# Redesigning a nanobody against a Mrr domain, one design at a time

Our target is the restriction endonuclease type IV Mrr domain-containing protein from Catenulispora.

Target sequence: MSDALMWSPNNGSGSEATVVEVFSKWLAEQGWELTRLPAHGDYPDIDARHPDGRRLVVEAKGFTRDSSTDLDAGYGQLLRRMKGEPATTYALVVAGTVVRFAQRVPSEVRSALGISLYTVDFTGKVALVDGSPL

Starting nanobody: QVQLVESGGGLVQAGGSLRLSCAASGSNFRIVLMGWYRQAPGKQRELVATISMLGKINYADSVKGRFTISRDNAKNTVYLQMNSLKPEDTAVYYCRHYVLIGSSLGDYWGQGTQVTVSS

Here is the predicted structure of the unmutated complex.
């Protein structure tokens, strides 16, 4: 809560850490088991497994002074992790106030790349913008 | 920097076929999505077909069963085989690729090639 308010003078965005925390909690409520990840290194922001055998790999982006560049990097990070692994899906999760930067990549292109787009608002609500529902 | 060069456009009668090619050149890049778009006069540019780095293919509904996208990764070239062409396929066809240069995702367009289908 407080970190999101510090990053958003309009109360409409949150830090990347807040986005990760909110989305991770939402996933856990959906039955996803989160993999414990090191703080540093080449790891996704979230790596989750569901008891039905699915895996979800997520890059998260919050509000920053250069959100346009950050969103481009988020796509790059997801794309470099795509190895064609079975039962694995990929998502970009963003603070609602920066979703327009993610949408510079059109929805049909995200679909072609196999990337789902989610938002998190400052109240903790998670919404699917486009892609495969969980 | 990445440059895309299309070829293979031209005039063809309805029911005919054309094969478009798009060759990518440059240094230190990885193509993650290869695509064909088209723009008919007075209309918005629309997606025709894509093929991803993992081999996933998508087509616009209007071309399914008639067009085939393929690639040659060794030549960094994508092809669009267009069969059973209709007058409504008349458009400038563009290749557009999404490319990683380092950690940054960007997109590149070719200059376009005209396809004209006469009735």

Nothing here has been measured in a binding experiment; the structures and the effects of every mutation are computed predictions.

## Design 1: p.Leu105Ile

Counting straight along the nanobody chain, residue 105 sits in CDR3, the third binding loop. Changing it from leucine to isoleucine, the only mutation here, is predicted to be harmful. In the template, Leu105 packs against the target's Tyr75 and Leu79. Ile105 reaches those two plus Asp72 and Val105 of the target, but only lightly. The two side chains are equally greasy and equal in size, so the likely problem is shape: the branched one seems to settle less snugly in this setting. The template keeps Leu105.

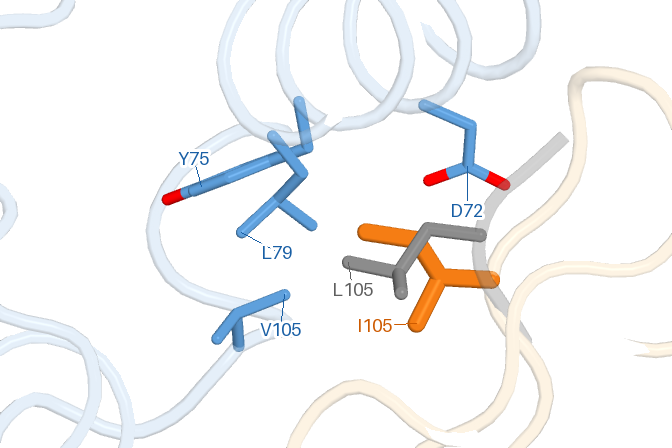
Close-up of p.Leu105Ile with the target's Asp72, Tyr75, Leu79 and Val105; the old side chain is gray, the new one orange and the target's residues blue. These views use one predicted model apiece and draw its polar contacts as dashes; the discussion ignores those that don't recur across predictions.

## Design 2: p.Met53Phe

We move to CDR2, where residue 53 changes from methionine to phenylalanine. On its own, this mutation is predicted to be helpful. Met53 packs on the target's Leu79 and Met82, and Phe53 packs on the same pair. The partners don't change, so the gain probably comes from the side chain itself: a flat aromatic ring may cover this greasy patch better than a thin, flexible chain. Phe53 joins the template.

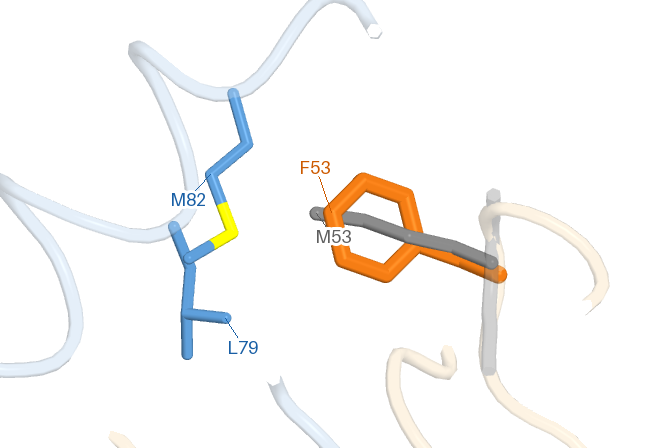
Close-up of p.Met53Phe with the target's Leu79 and Met82.

## Design 3: p.Ser104Leu and p.Leu105Ile

Two neighbors in CDR3 change together, and the pair is predicted to be harmful. Ser104 makes only slight contact with the target's Asp72, while Leu104 packs on Ala73. Ile105 now packs properly on the target's Asp72, Tyr75 and Leu79. Locally that looks like a gain, yet Phe53, over in CDR2, loses its packing on the target's Leu79. That loss may matter, but the contacts don't fully explain the result, and we can't say which mutation is to blame. Both are dropped.

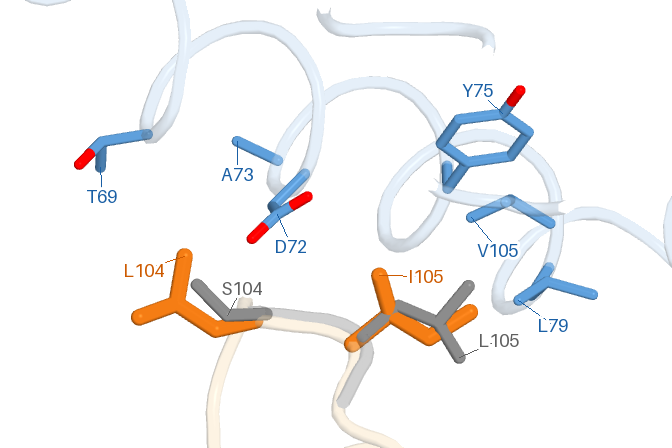
Close-up of p.Ser104Leu and p.Leu105Ile with the target's Thr69, Asp72, Ala73, Tyr75, Leu79 and Val105.

## Design 4: p.Gly102Ser and p.Leu105Arg

What if residue 105 carries a charge, while Gly102 becomes serine? Together these mutations are predicted to be strongly harmful. Arg105 does form a salt bridge with the target's Asp72, but it also sits close to the target's Arg104, and the packing on Tyr75 and Leu79 is gone. At position 102, a backbone hydrogen bond to the target's Arg80 gives way to one with the backbone of Ala73. Repulsion between the two arginines is a plausible part of the cost, though the mutations aren't separated. New contacts elsewhere, including a salt bridge from the binder's Arg96 to the target's Glu108, don't rescue the design. The template stands.

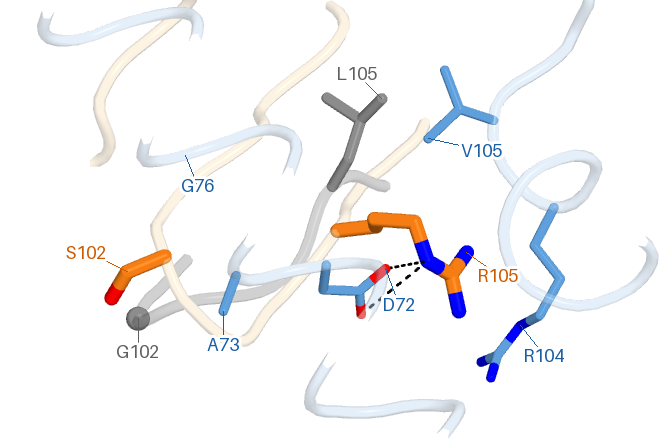
Close-up of p.Gly102Ser and p.Leu105Arg, the old binder laid onto the new pose, with the target's Asp72, Ala73, Gly76, Arg104 and Val105.

## Design 5: p.Ser103Asp, p.Ser104Leu and p.Asp107Gly

Three CDR3 mutations arrive together: serine to aspartate at 103, serine to leucine at 104, and aspartate to glycine at 107. The set is predicted to be helpful. Ser103 touches the target only lightly, whereas Asp103 forms a salt bridge with Arg80. Leu104 replaces another light contact with packing on the target's Asp72 and Ala73. Residue 107 has no steady contact before or after. Opposite charges meeting at Arg80 offer a sensible reason, but no variant isolates it. All three mutations enter the template.

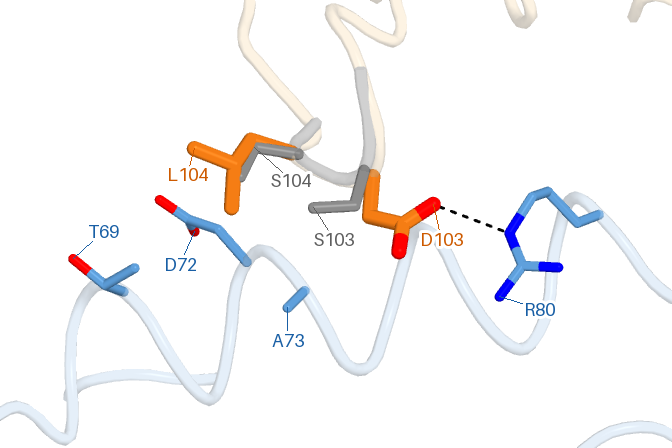
Close-up of p.Ser103Asp and p.Ser104Leu with the target's Thr69, Asp72, Ala73 and Arg80.

## Design 6: p.Arg30Ile and p.Phe53Val

Here Arg30 in CDR1 becomes isoleucine and Phe53 in CDR2 becomes valine, a combination predicted to be harmful. Arg30 was making only faint contact with the target's Leu79 and Arg80, and Ile30 does little more than graze Arg80. The larger change is at 53: Phe53 packs on the target's Leu79 and Met82, while Val53 has no steady partner. Valine is probably too short to cover that patch. CDR3 picks up extra contacts with Arg80, but they don't compensate. The template keeps Arg30 and Phe53.

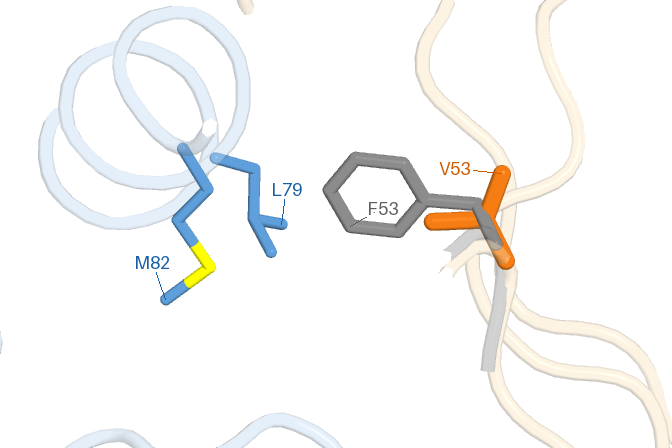
Close-up of p.Phe53Val with the target's Leu79 and Met82.

## Design 7: p.Val32Asp

A single mutation in CDR1 swaps a greasy valine for a charged aspartate, and it is predicted to be harmful. Val32 packs on the target's Leu79 and Leu113. Asp32 keeps just a light touch on Leu113. The inference is simple: a negative charge gains nothing beside two leucines and would rather stay in water. Val32 remains in the template.

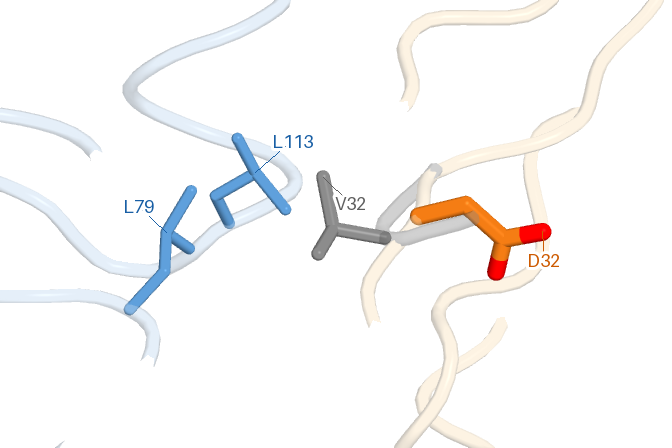
Close-up of p.Val32Asp with the target's Leu79 and Leu113.

## Design 8: p.Ser52Thr and p.Gly107Tyr

This design pairs a small change in CDR2 with a large one in CDR3; together, they are predicted to be harmful. Thr52, like Ser52, touches the target only lightly. Tyr107 gains a good deal, with a hydrogen bond to the target's Asp72 and packing on Arg104 and Val105. Meanwhile Val32 loses its packing on the target's Leu113, and Leu33 loses Val109 and Ala112. Perhaps the bulky tyrosine earns its contacts at the expense of the greasy CDR1 grip. Neither mutation is kept.

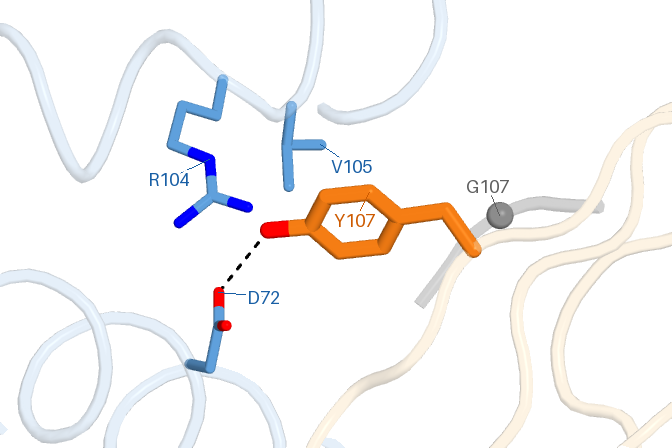
Close-up of p.Gly107Tyr with the target's Asp72, Arg104 and Val105.

## Design 9: p.Leu100Trp and p.Leu105Phe

Two CDR3 leucines become aromatic, and the pair is predicted to be strongly harmful. Trp100 stays on the target's Gly76 and gains Arg80, but gives up Leu79. Phe105 still packs on Tyr75 and Leu79 and adds Val105, yet the backbone hydrogen bond between residue 105 and the target's Asp72 disappears. Leu104 also loses its packing on Asp72 and Ala73. The added bulk probably disturbs how the loop sits, though we can't tell which ring does it. The template is unchanged.

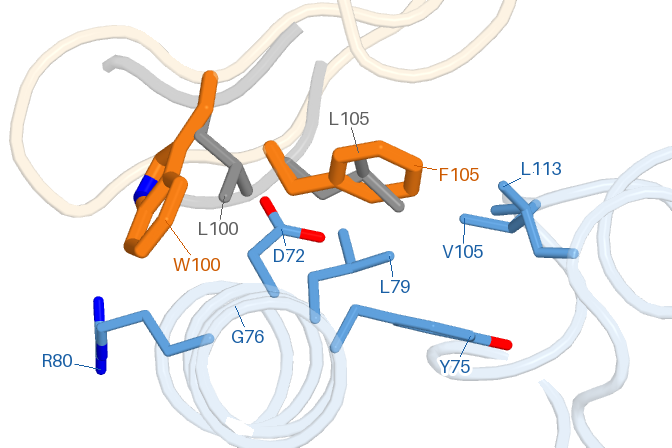
Close-up of p.Leu100Trp and p.Leu105Phe with the target's Asp72, Tyr75, Gly76, Leu79, Arg80, Val105 and Leu113.

## Design 10: p.Arg30Ser, p.Tyr98Leu and p.Leu105Lys

Serine replaces Arg30, leucine replaces Tyr98, and lysine replaces Leu105. The trio is predicted to be strongly harmful, and the model can't place the new binder reliably, so there are no new contacts to read. In the template, Tyr98 packs on the target's Val109 and Leu105 packs on Tyr75 and Leu79; Arg30 contributes little. Putting a charged lysine where a greasy side chain sat is one likely cost, but the three mutations can't be separated. None is carried forward.

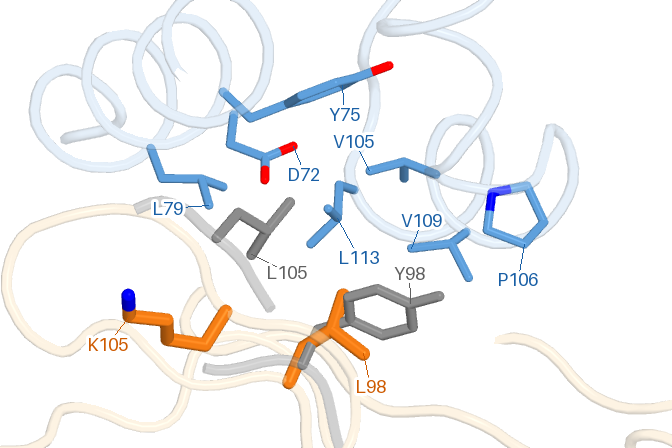
Close-up of p.Tyr98Leu and p.Leu105Lys with the target's Asp72, Tyr75, Leu79, Val105, Pro106, Val109 and Leu113.

## Design 11: p.Val32Leu, p.Thr50Ile and p.Leu105Gln

One mutation falls in each binding loop: leucine at 32, isoleucine at 50, glutamine at 105. As a set they are predicted to be strongly harmful, again without a trustworthy placement of the binder. What the template stands to lose is packing by Val32 on the target's Leu79 and Leu113, by Thr50 on Ala112, and by Leu105 on Tyr75 and Leu79. Polar glutamine is a poor match for that last greasy spot, which may contribute. The template keeps all three original residues.

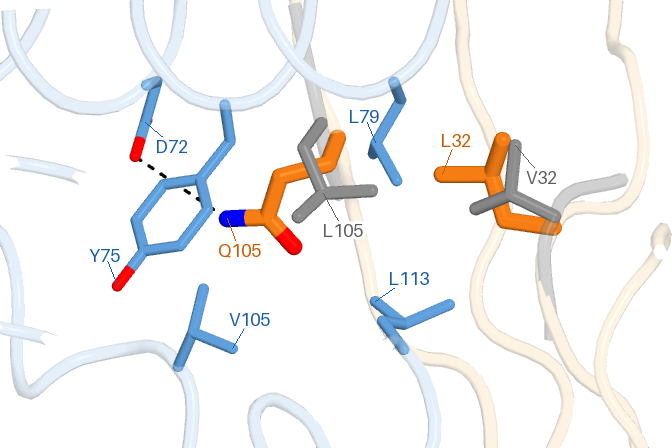
Close-up of p.Val32Leu and p.Leu105Gln with the target's Asp72, Tyr75, Leu79, Val105 and Leu113.

## Design 12: p.Leu33Tyr and p.Leu100Gln

Leu33 in CDR1 becomes tyrosine, Leu100 in CDR3 becomes glutamine, and the combination is predicted to be harmful. Tyr33 holds on to the target's Val109 and Ala112 but loses Leu113. Gln100 swaps packing on Gly76 and Leu79 for a side-chain hydrogen bond to the backbone of Gly76. Other hydrogen bonds appear, including one from the binder's Tyr37 to the target's Glu108, while residue 105 loses its backbone bond with Asp72. Trading greasy packing for polar contacts seems a poor bargain here. Both leucines stay.

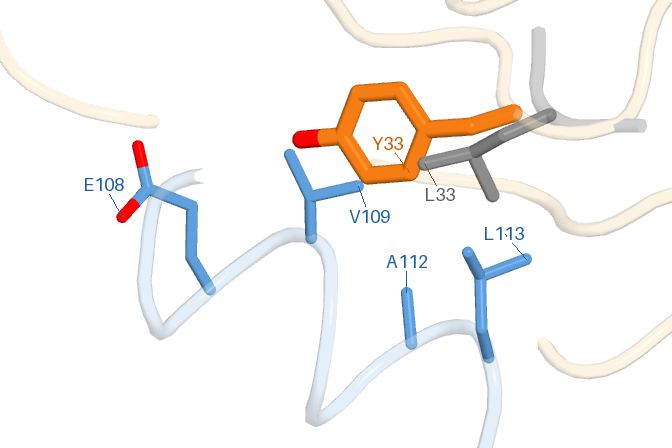
Close-up of p.Leu33Tyr with the target's Glu108, Val109, Ala112 and Leu113.

## Design 13: p.Arg30Glu and p.Leu105Ile

Arg30 flips its charge to glutamate, and isoleucine returns at 105. This pair is predicted to be helpful. Arg30 only brushed the target's Leu79 and Arg80; Glu30 forms a salt bridge with Arg80. Ile105 keeps the backbone bond with Asp72 and packs on Asp72, Tyr75 and Val105, letting go of Leu79. CDR3 also gains backbone hydrogen bonds from Gly102 to Arg80 and from Asp103 to Gly76. Opposite charges at Arg80 are a reasonable explanation, but the two mutations come as a package. Both enter the template.

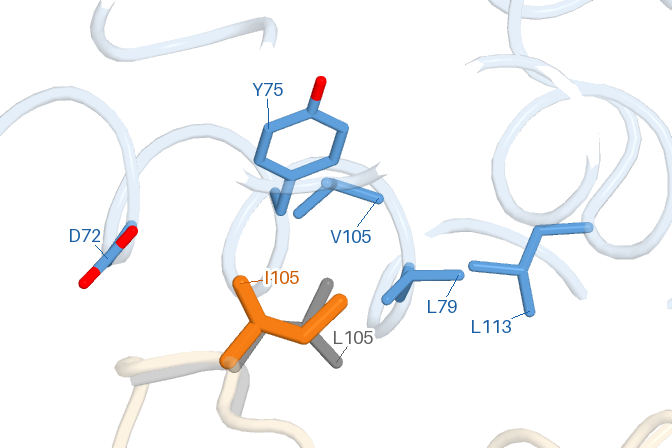
Close-up of p.Leu105Ile with the target's Asp72, Tyr75, Leu79, Val105 and Leu113.

## Design 14: p.Leu33Val, p.Phe53Ile and p.Leu104Tyr

One mutation per loop again, and this set is predicted to be strongly harmful. Val33 keeps all of Leu33's partners: the target's Val109, Ala112 and Leu113. Tyr104 keeps Asp72 and Ala73 and adds Thr69. Ile53, however, loses Phe53's packing on Leu79 and Met82, and Leu100 lets go of Gly76 and Arg80. Losing the aromatic ring at 53 is the clearest suspect, not a proven one. The template stays put.

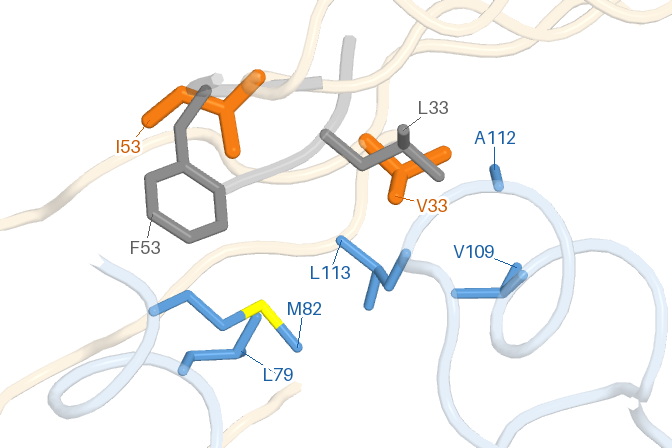
Close-up of p.Leu33Val and p.Phe53Ile with the target's Leu79, Met82, Val109, Ala112 and Leu113.

## Design 15: p.Glu30Arg, p.Phe53Met and p.Leu104Ser

Three positions return to their starting residues, and together the reversals are predicted to be harmful. Arg30 now sits near the target's Arg80, like charge facing like, where Glu30 had a salt bridge. Met53 still packs on Leu79 and Met82. Ser104 barely meets Asp72, where Leu104 packed on both Asp72 and Ala73. Lost charge pairing and lost greasy surface both fit the result, in unknown shares. Glu30, Phe53 and Leu104 remain.

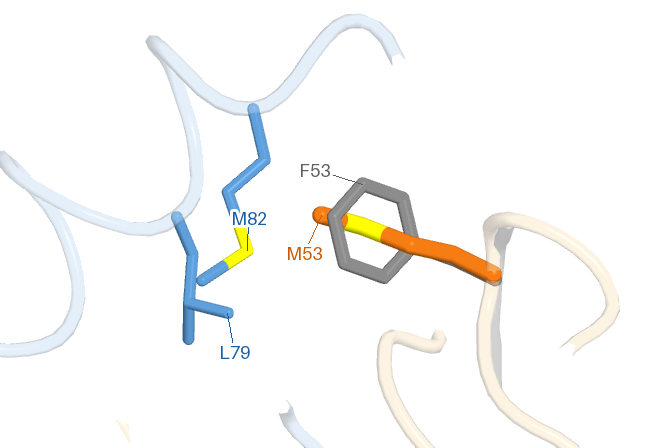
Close-up of p.Phe53Met with the target's Leu79 and Met82.

## Design 16: p.Lys56Ile, p.Tyr98His and p.Ile105Leu

Isoleucine at 56, histidine at 98 and leucine at 105 are, as a group, predicted to be harmful. Lys56 in CDR2 uses its side chain to hydrogen-bond the backbone of the target's Ser111; Ile56 cannot, and finds no steady partner. His98 still packs on Val109. Leu105 regains Leu79 but gives up the backbone bond with Asp72. The missing lysine bond is a plausible cost, though not an isolated one. The template keeps its residues.

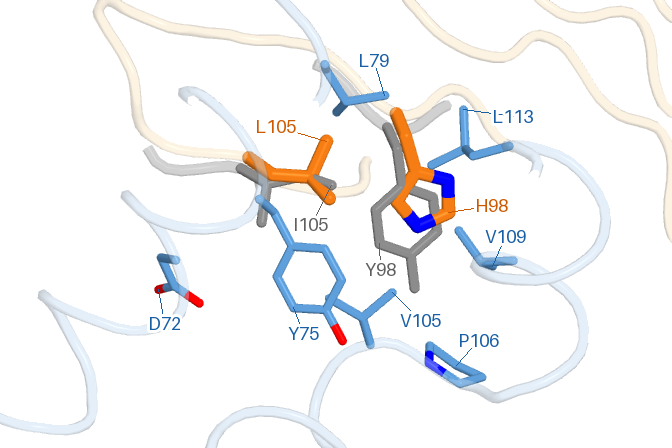
Close-up of p.Tyr98His and p.Ile105Leu with the target's Asp72, Tyr75, Leu79, Val105, Pro106, Val109 and Leu113.

## Design 17: p.Glu30Gly and p.Tyr98Ser

Both mutations cut a side chain down, glutamate to glycine and tyrosine to serine, and the pair is predicted to be strongly harmful. No reliable placement emerges. The template has Glu30 in a salt bridge with the target's Arg80 and Tyr98 packed on Val109; glycine and serine are too small to replace either, which probably explains much of the damage. Neither is adopted.

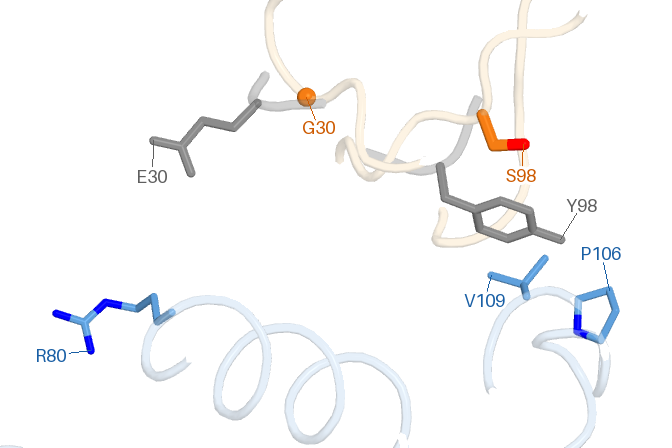
Close-up of p.Glu30Gly and p.Tyr98Ser with the target's Arg80, Pro106 and Val109.

## Design 18: p.Thr50Leu

A lone CDR2 mutation replaces threonine with the larger, greasier leucine. It is predicted to be harmless, with no real change either way. Thr50 only skims the target's Ala112, while Leu50 packs on Ala112 and Glu108, and the binder's Asn58 joins in on Ala112. Why the extra packing brings no predicted gain, the contacts don't say. The template keeps Thr50.

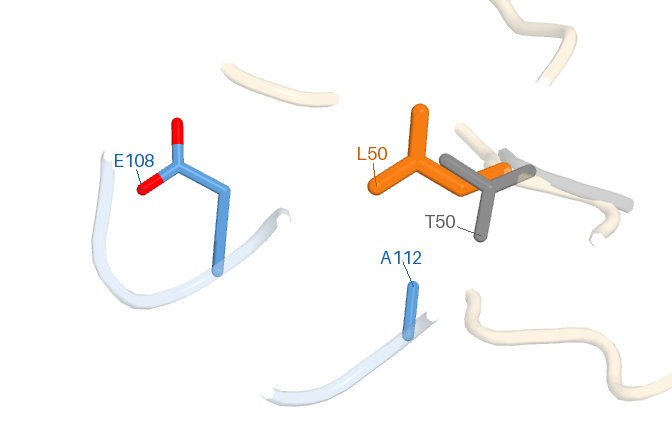
Close-up of p.Thr50Leu with the target's Glu108 and Ala112.

## The final sequence

The best design overall is Design 13. It carries p.Arg30Glu, p.Met53Phe, p.Ser103Asp, p.Ser104Leu, p.Leu105Ile and p.Asp107Gly, and is predicted to be far better than the start.

Final nanobody: QVQLVESGGGLVQAGGSLRLSCAASGSNFEIVLMGWYRQAPGKQRELVATISFLGKINYADSVKGRFTISRDNAKNTVYLQMNSLKPEDTAVYYCRHYVLIGDLIGGYWGQGTQVTVSS

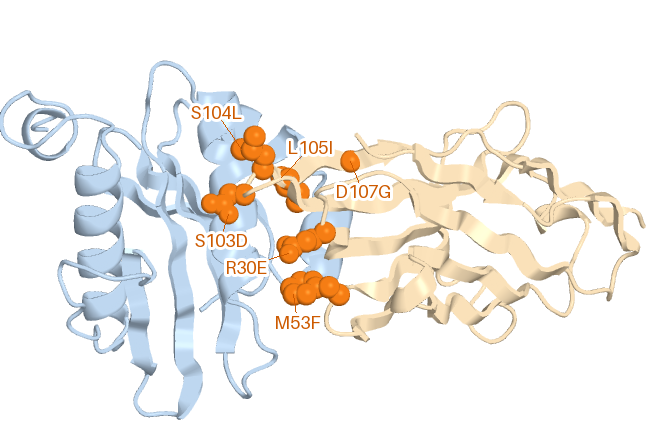
The whole final complex, with the target in pale blue, the binder in pale orange, and the side chains that differ from the start as orange spheres.

## What this target wants from a binder

The predictions favor a greasy core with well-placed charges at its edge. In CDR1, keep Val32 and Leu33 against the target's Leu79, Val109, Ala112 and Leu113. Aspartate at 32 is harmful by itself; the alternatives at 33 failed only in combinations.

At 53, favor phenylalanine over Leu79 and Met82. It helps on its own, and designs with valine, isoleucine or methionine there all fare worse, though always alongside other mutations.

The target's Arg80 appears to want negative partners: Glu30 and Asp103 both pair with it in the final model. Each arrived with other mutations, so its own share is unknown.

In CDR3, favor greasy residues at 100, 104 and 105, and tyrosine at 98 on Val109. Position 105 depends on its surroundings: isoleucine is harmful in the starting design, yet part of a helpful pair later. Arginine, lysine, glutamine and phenylalanine there all appear in strongly harmful sets. Lys56 is worth keeping for its bond to Ser111.

Avoid charge among the leucines, positive charge facing Arg80, and bulk that unsettles CDR3. And don't simply count contacts: several designs gain them and are still predicted to be worse.